The target is the high frequency lysogenization protein HflD homolog from Gammaproteobacteria.

Target sequence: MNYHHITLSLAGVFQGIHQVIRIVDSGYENESELEPLLHSLLKLEADDVIDIYGSVSHVERGLTLIRDQLQHGASGKSPVLGRYVATVLNLERQLSKQSGMLDVIAARITNIKRLTEHTNVLDETILKAIADLYTDTISNLNLRIQVVGNPERLKQPLIQNKIRSALFCSIRSAVLWRQLGGKRRQLIFQRKHLVSTANEILESINTPYTR

Starting nanobody, numbered sequentially along the chain: QVQLQESGGGLVQAGGSLRLSCAASERISRFQAMGWFRQGPGKEREFAAAISLLSGKTYYADSVKGRFTISRDNDKNTVYLQMNSLKPDDTAVYYCAAQRGLWGIFSPSEDEVDYWGQGTQVTVSS

Predicted complex (target, then binder):
């Protein structure tokens, strides 16, 4: 069990949910924080955890959110963030039991990946394709994430597409997290270990003495 | 539920060849990866070879690289391990292994295996 890898994948979950919250609250994602997650969604396989995100620094926001959320008691610093993360982890568990749905996701992601050879991953056409896949698959699970916010913003198709894409990115990271040995009880009983691991990784980004 | 059945093991002289087969009880296209682990006498079980059933990419332990070749036949729901230039150190029980999932990382760790076969003995005499 590699706690650095568990923490990196959990950072992907937190960072994707953070984008959902940003889009709901302001109408805008942080492109530098979302783009690596979109690429990770389109990588159906990889040899290494870092290759999925491209760089440890690409999940720096998620690492910061883990530290801040988990060191502030059981409910965390942001109850909204905590609830969405918990729901994503539950959705992933349901998804893992749906072999037919996983086959559909794999086939459609392969096609979307081809589109990104000619179109930026942040392009509206790519986000729509990802959101349509979310609607055709994840939205059919027995548990749904209820995103609450300004109805005038949330009715806009581009906003809906961004939110679904960011949610999907979090679910993708939750799949990796579970594969790496991530367990929900760690978020309750091993919070100090997760926080210390996140700090170790963050320090390596901010003080790069490695050669 | 999912059953993996190995075949093709046996006794062979050093320098010889064997081909192992692993038949799955369901379509192998539903697995992310399939492969082989082996356990020699008095040793821990170790990774030997794997193939991604998504991309077809192959992976080998250093000890078998260049001598073993993994392949698949989706129509027969079977993965093969062609073992050439066999050495006495290759003597082991060979276990078929499968990993179900999506968005996975290849890992040569037993902890990532969801399904195991019963194993087939390969004995290489000097």
């Amino acid at each position: 069990m590699n706690y650095h890898h568990i923490t990196l994948s959990l950072a992907g979950v937190f960072q994707g949910i953070h984008q959902v919250i940003r889009i709901v609250d302001s109408g805008y994602e942080n492109e530098s924080e979302l783009e690596p997650l979109l690429h990770s969604l389109l990588k159906l396989e990889a040899d290494d955890v870092i290759d999925i995100y491209g760089s440890v620094s690409h999940v720096e926001r998620g690492l910061t959110l883990i530290r801040d959320q988990l060191q502030h008691g059981a409910s965390g610093k942001s109850p909204v963030l905590g609830r969405y993360v918990a729901t994503v982890l539950n959705l992933e568990r349901q998804l893992s039991k749906q072999s037919g749905m996983l086959d559909v996701i794999a086939a459609r992601i392969t096609n979307i990946k081809r589109l990104t050879e000619h179109t930026n991953v942040l392009d509206e056409t790519i986000l729509k394709a990802i959101a349509d896949l979310y609607t055709d698959t994840i939205s059919n699970l027995n548990l749904r994430i209820q995103v609450v916010g300004n109805p005038e913003r949330l009715k806009q198709p581009l906003i809906q597409n961004k939110i679904r894409s960011a949610l999907f990115c979090s679910i993708r990271s939750a799949v990796l997290w579970r594969q790496l040995g991530g367990k929900r009880r760690q978020l309750i009983f091993q919070r100090k270990h997760l926080v210390s691991t996140a700090n170790e990784i963050l320090e390596s980004i901010n003080t790069p003495y490695t050669r | 539920q999912v059953q993996l059945q190995e075949s093709g093991g046996g006794l062979v002289q050093a320098g010889g060849s064997l081909r192992l087969s692993c038949a799955a009880s369901e379509r192998i296209s539903r697995f992310q990866a399939m492969g082989w682990f082996r356990q020699g006498p008095g040793k821990e079980r170790e990774f030997a070879a794997a193939i991604s059933l998504l991309s077809g990419k192959t992976y080998y332990a250093d000890s078998v690289k260049g001598r073993f070749t993994i392949s698949r036949d989706n129509d027969k729901n079977t993965v093969y391990l062609q073992m050439n230039s066999l050495k006495p150190d290759d003597t082991a029980v060979y276990y078929c292994a499968a990993q179900r999932g999506l968005w996975g990382i290849f890992s040569p760790s037993e902890d990532e295996v969801d399904y195991w076969g019963q194993g087939t003995q390969v004995t290489v005499s000097s």

All structures and effects on binding described here are computed, not measured.

What happens when the binder's CDR3 loop takes Q99I/L102V/F106D? Predicted affinity falls sharply. Binder Gln99 has no steady contact, but binder Leu102 rests against target Leu44, Leu102, Ile105 and Ala106, and binder Phe106 shares a backbone hydrogen bond with target Ala46. The variant cannot be placed reliably. A shorter valine may lose hydrophobic contact, and aspartate may be repelled by the target's acidic loop.

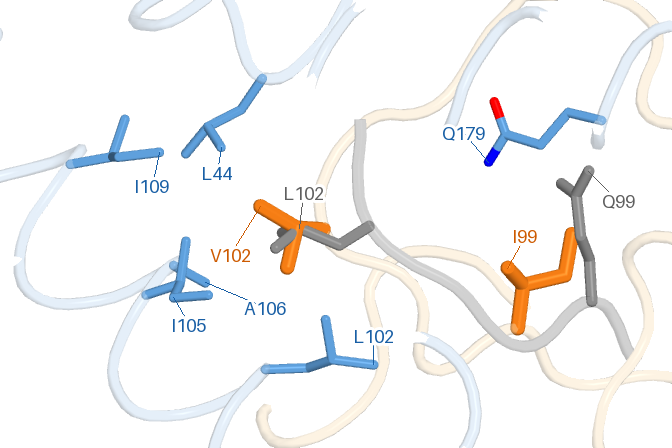
L102V and Q99I, with old side chains gray and new ones orange, near target Leu44, Leu102 and Gln179 in blue. The close-ups each come from a single predicted structure, whose polar contacts are dashed; the text counts only contacts that most of the models share.

How does the starting design fare with S55R/I105E/F106Y, spanning CDR2 and CDR3? It comes out far behind in the prediction, with no dependable binding geometry. Originally, binder Ser55 hydrogen-bonds to target Glu45, and binder Ile105 lies among target Val49, Ile52 and Leu176, beside Asp47 and Asp48. Glutamate plausibly suits neither those oily nor those acidic neighbours, though its effect is not isolated.

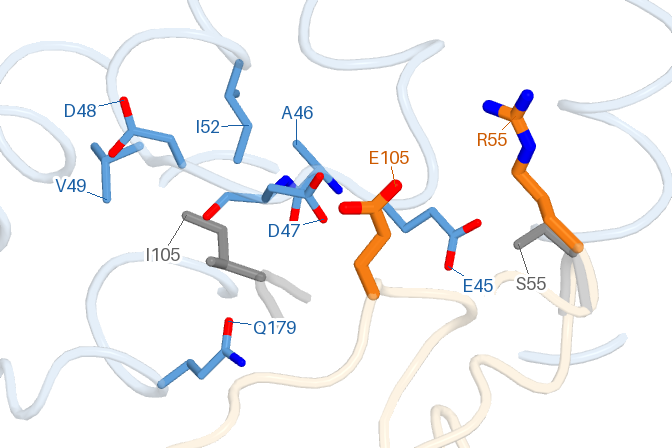
I105E and S55R, overlaid on the earlier pose, with target Glu45, Asp47, Val49 and Ile52.

What does K57D do on its own in CDR2? It is predicted to impair binding. Binder Lys57 forms a salt bridge with target Asp47. The variant's placement is uncertain, but reversing the charge probably turns that attraction into repulsion.

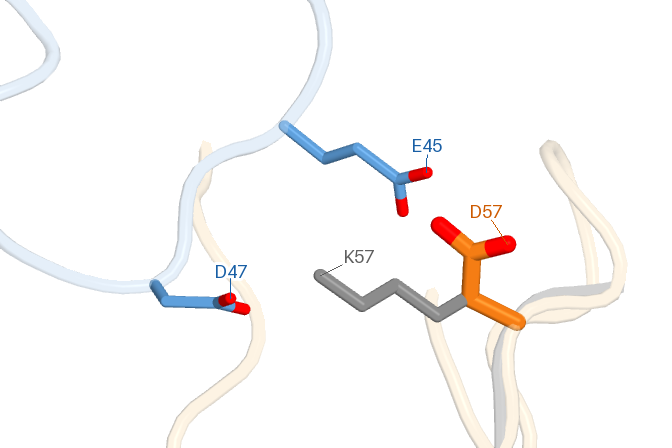
K57D, overlaid on the earlier pose, with target Glu45 and Asp47.

And F106Y alone, in CDR3? This variant is expected to be a weaker binder, and its position on the target is unresolved. Binder Phe106 holds target Ala46 through the backbone, which tyrosine could also do, so the contacts do not explain the cost of the added hydroxyl.

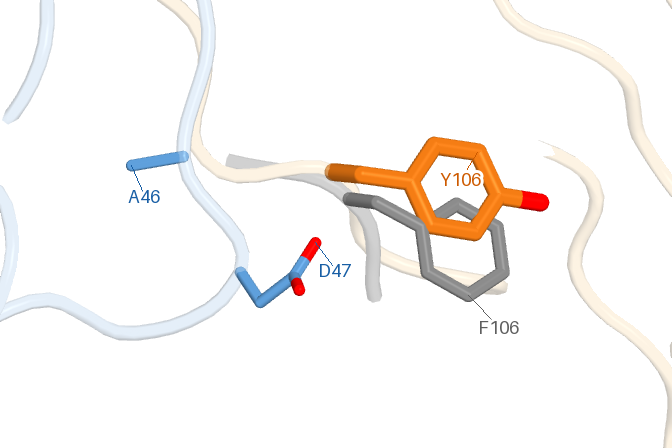
F106Y beside target Ala46 and Asp47.

Where does L102S/G104R/I105F, all in CDR3, leave the design? The predicted loss is large, and no trustworthy complex emerges. Binder Gly104 bonds backbone to backbone with target Ala46, between the hydrophobic contacts of binder Leu102 and Ile105. Serine offers less nonpolar surface, while arginine and phenylalanine may crowd this closely fitted stretch.

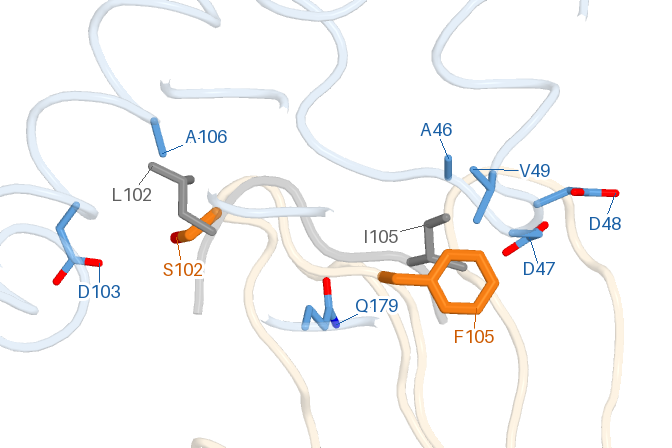
I105F and L102S with target Ala46, Val49, Ala106 and Gln179.

What comes of Q99R/G101P/I105L in the same loop? Predicted affinity rises, making this the best design so far. Binder positions 99 and 101 start without steady contacts; now Arg99 grazes target Gln179 and Pro101 sits against target Ala106. Binder Leu105 keeps much of isoleucine's packing, including target Ile52 and Leu176, and its backbone bond to Gln179. Elsewhere, binder Gln32 gains a hydrogen bond to the target's Leu44 backbone, while binder Leu102 loses some packing. No single change can be credited.

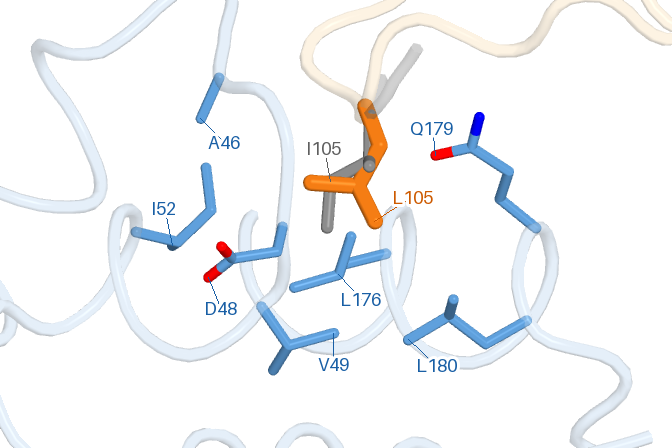
I105L among target Val49, Ile52, Leu176 and Gln179.

Building on that design, what is the effect of Q32M/P101T/L105P? It is predicted to impair binding severely, leaving no reliable pose. In CDR1, methionine cannot reproduce Gln32's hydrogen bond to target Leu44. In CDR3, threonine replaces the ring that meets target Ala106, and proline at 105 may distort the backbone while filling less space than leucine.

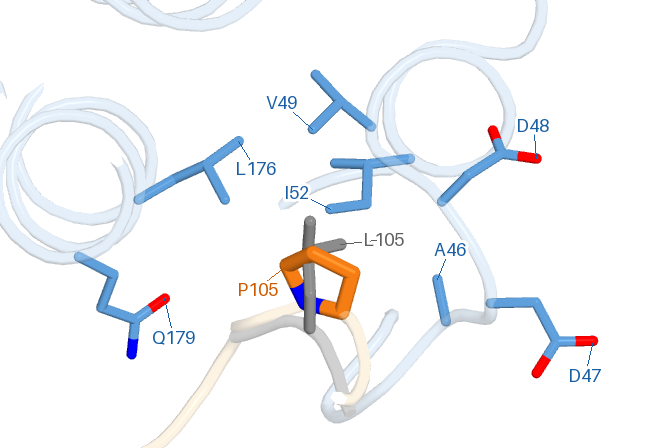
L105P with target Ala46, Val49, Ile52 and Leu176.

How do the aromatic side chains of K57Y/L102H/L105W perform? Predicted affinity drops steeply, and the binding arrangement becomes uncertain. Tyrosine lacks the charge that pairs binder Lys57 with target Asp47, and tryptophan may be too large for binder Leu105's site. Binder Leu102 by now only brushes target Val175, so the histidine's part is hard to judge.

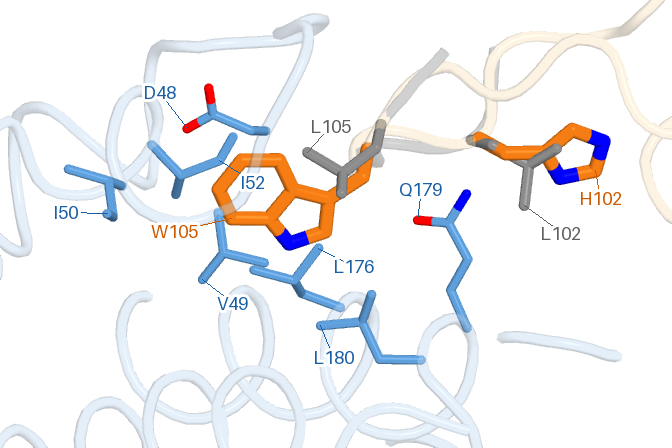
L105W and L102H, overlaid on the earlier pose, with target Val49, Ile52, Leu176 and Gln179.

What is the result of E110A, further along CDR3? Predicted binding is essentially unchanged, and the change is not kept. Neither glutamate nor alanine makes steady contact with the target, which probably explains the indifference.

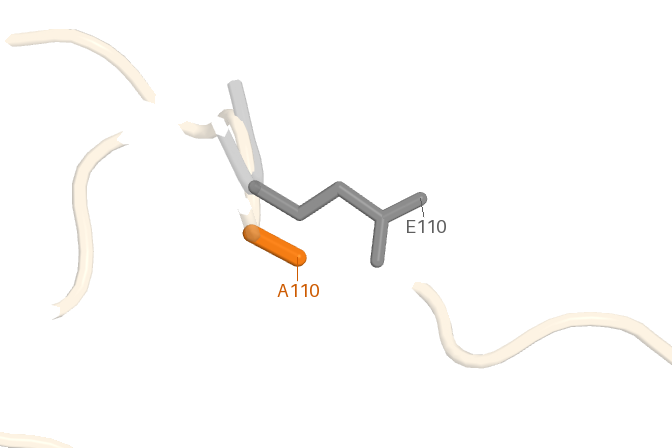
E110A, with no target residue near enough to draw.

What follows from R30H/Q32N/W103N, in CDR1 and CDR3? The variant is expected to be a much weaker binder. Binder Trp103 nestles among target Leu41, Leu44, Ile105, Ile109, Phe168, Arg172 and Val175, and hydrogen-bonds to the Leu41 backbone. Small, polar asparagine is unlikely to fill that pocket. Binder Arg30's salt bridge to target Asp103 and binder Gln32's hydrogen bond are also at risk, although the variant cannot be positioned well enough to tell.

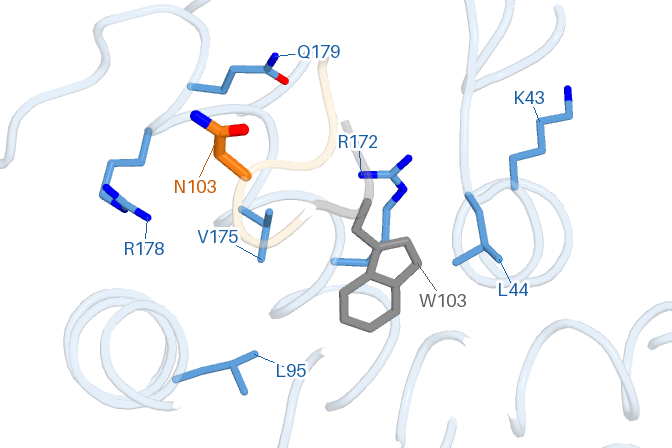
W103N, overlaid on the earlier pose, with target Leu44, Arg172 and Val175.

What about S55R/P108R/V113Y, in CDR2 and CDR3? This round comes out ahead in the prediction, and all three changes carry forward. Where binder Ser55 offers a hydrogen bond to target Glu45, Arg55 forms salt bridges with target Glu45 and Asp47 and lies against Ala46. Packing on target Glu45 also passes from binder Leu54 to Phe106. Binder positions 108 and 113 have no steady contact before or after, so Arg55 offers a plausible explanation, though it is not tested alone. Its earlier appearance alongside I105E/F106Y suggests that companions may mask a useful change.

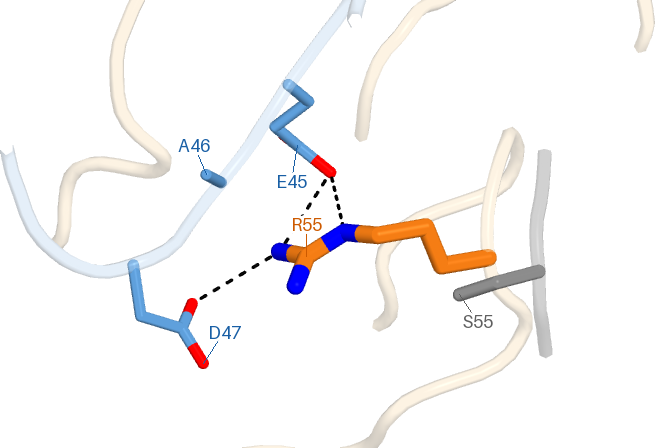
S55R beside target Glu45, Ala46 and Asp47.

How does this new design respond to R55K/L105N/F106N? It suffers a large predicted loss. Binder Lys55 still touches target Glu45 but lacks arginine's salt bridges. Binder Asn105 meets target Ile52 and Leu176 but gives up Ala46, Asp48 and Val49, and binder Asn106 loses the backbone bond to Ala46. A new salt bridge from binder Arg99 to target Glu45 apparently cannot compensate.

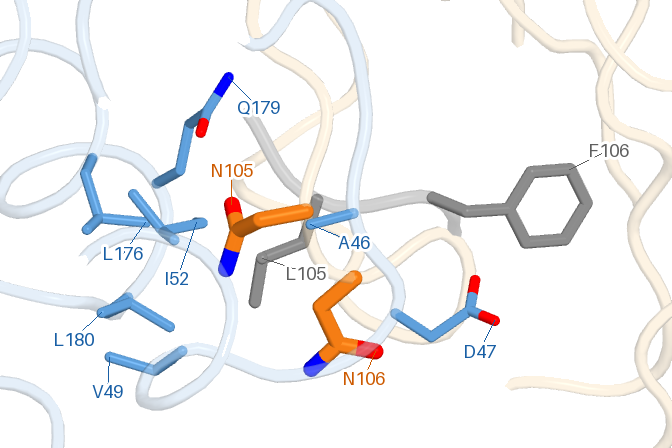
L105N and F106N with target Ala46, Val49, Ile52 and Leu176.

What if P101G restores the original glycine in CDR3? The prediction stays about level, so proline remains. Its contact with target Ala106 disappears in the variant, while binder Arg30 gains a salt bridge to target Asp103 and binder Leu102 settles against target Leu44. These shifts may offset each other, and the proline seems dispensable.

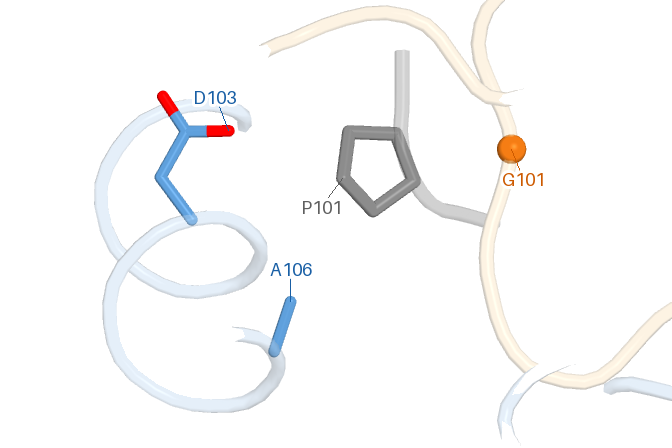
P101G near target Asp103 and Ala106.

How does Y59R/R100S/W103Q, across CDR2 and CDR3, turn out? It comes out far behind in the prediction, and where it would sit is unclear. Binder Tyr59 hydrogen-bonds to and rests against target Asp47, while binder Arg100 only skims target Ser99. Glutamine, like asparagine earlier, is probably too small and polar for the pocket that binder Trp103 fills, though neither round isolates that change.

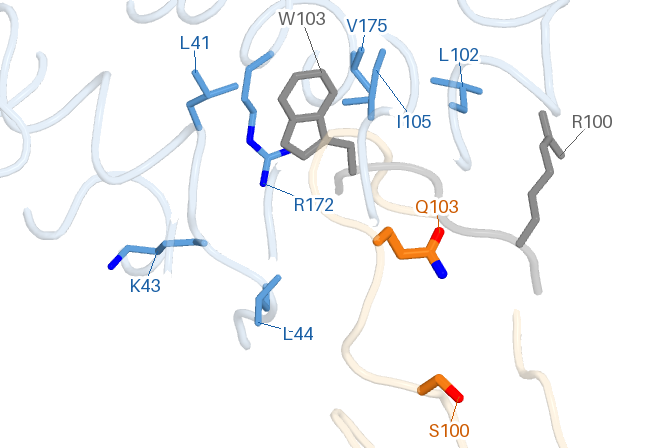
W103Q and R100S with target Leu41, Leu44, Arg172 and Val175.

What happens with E112S, near the end of CDR3? It is predicted to improve binding and joins the best design so far. Neither residue contacts the target steadily, but binder Arg99 gains a salt bridge to target Glu45. Removing the glutamate may free that arginine. Since E110A has no clear effect, overall charge alone seems a less likely explanation.

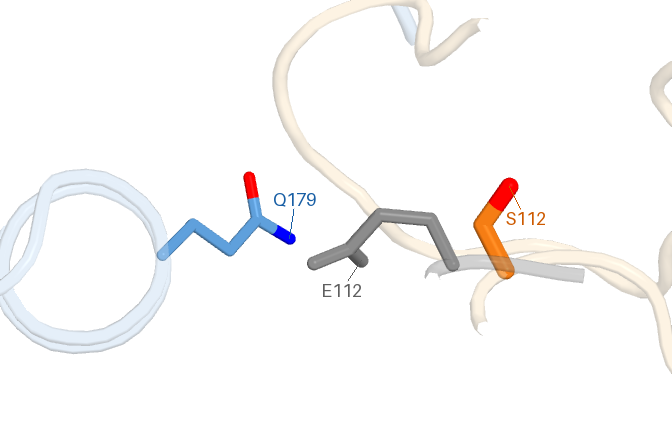
E112S with target Gln179.

What does G104M bring to the middle of CDR3? Predicted affinity falls a long way, and glycine stays. Binder Gly104 makes backbone hydrogen bonds with target Leu44 and Ala46; methionine keeps only the former, while touching target Gln179. Binder Gln32 also loses its bond to target Leu44, and binder Arg99 its salt bridge. A bulky side chain here probably shifts the loop out of its close fit.

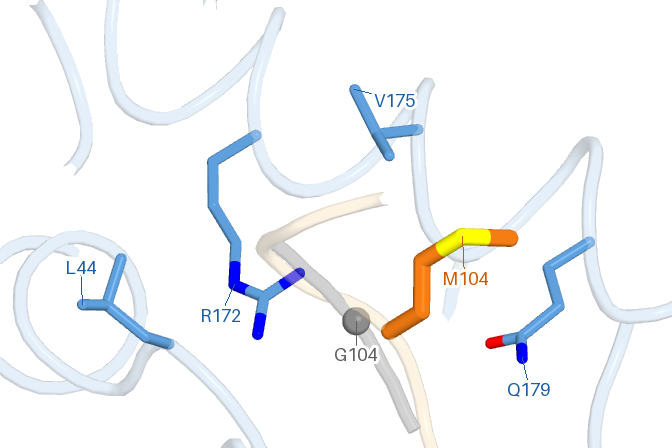
G104M with target Leu44, Arg172, Val175 and Gln179.

The best design overall carries S55R/Q99R/G101P/I105L/P108R/E112S/V113Y. It is expected to be a much stronger binder than the starting nanobody, and its interface is predicted with confidence.

Final sequence: QVQLQESGGGLVQAGGSLRLSCAASERISRFQAMGWFRQGPGKEREFAAAISLLRGKTYYADSVKGRFTISRDNDKNTVYLQMNSLKPDDTAVYYCAARRPLWGLFSRSEDSYDYWGQGTQVTVSS

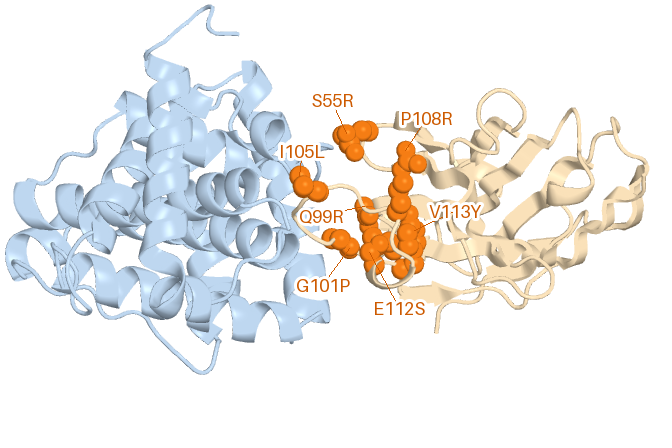
The final complex, with the target pale blue, the binder pale orange and the side chains that differ from the start as orange spheres.

The predictions favor a binder whose CDR3 fits closely against the target's helices and its loop from Lys43 to Asp48. That means tryptophan at binder position 103 for the hydrophobic pocket, glycine at 104 for backbone pairing, leucine or isoleucine at 105 against target Val49, Ile52 and Leu176, and phenylalanine at 106. Around this core, they favor positive charges (binder Arg55, Lys57 and Arg99) and hydrogen-bond donors (binder Gln32, Ser52 and Tyr59) facing target Glu45 and Asp47, along with serine over glutamate at binder position 112.

Single changes argue against an acid at binder position 57, bulk at 104 and even tyrosine at 106. Combined changes suggest, less directly, avoiding smaller polar residues at 103, and polar, acidic, aromatic or proline residues at 105.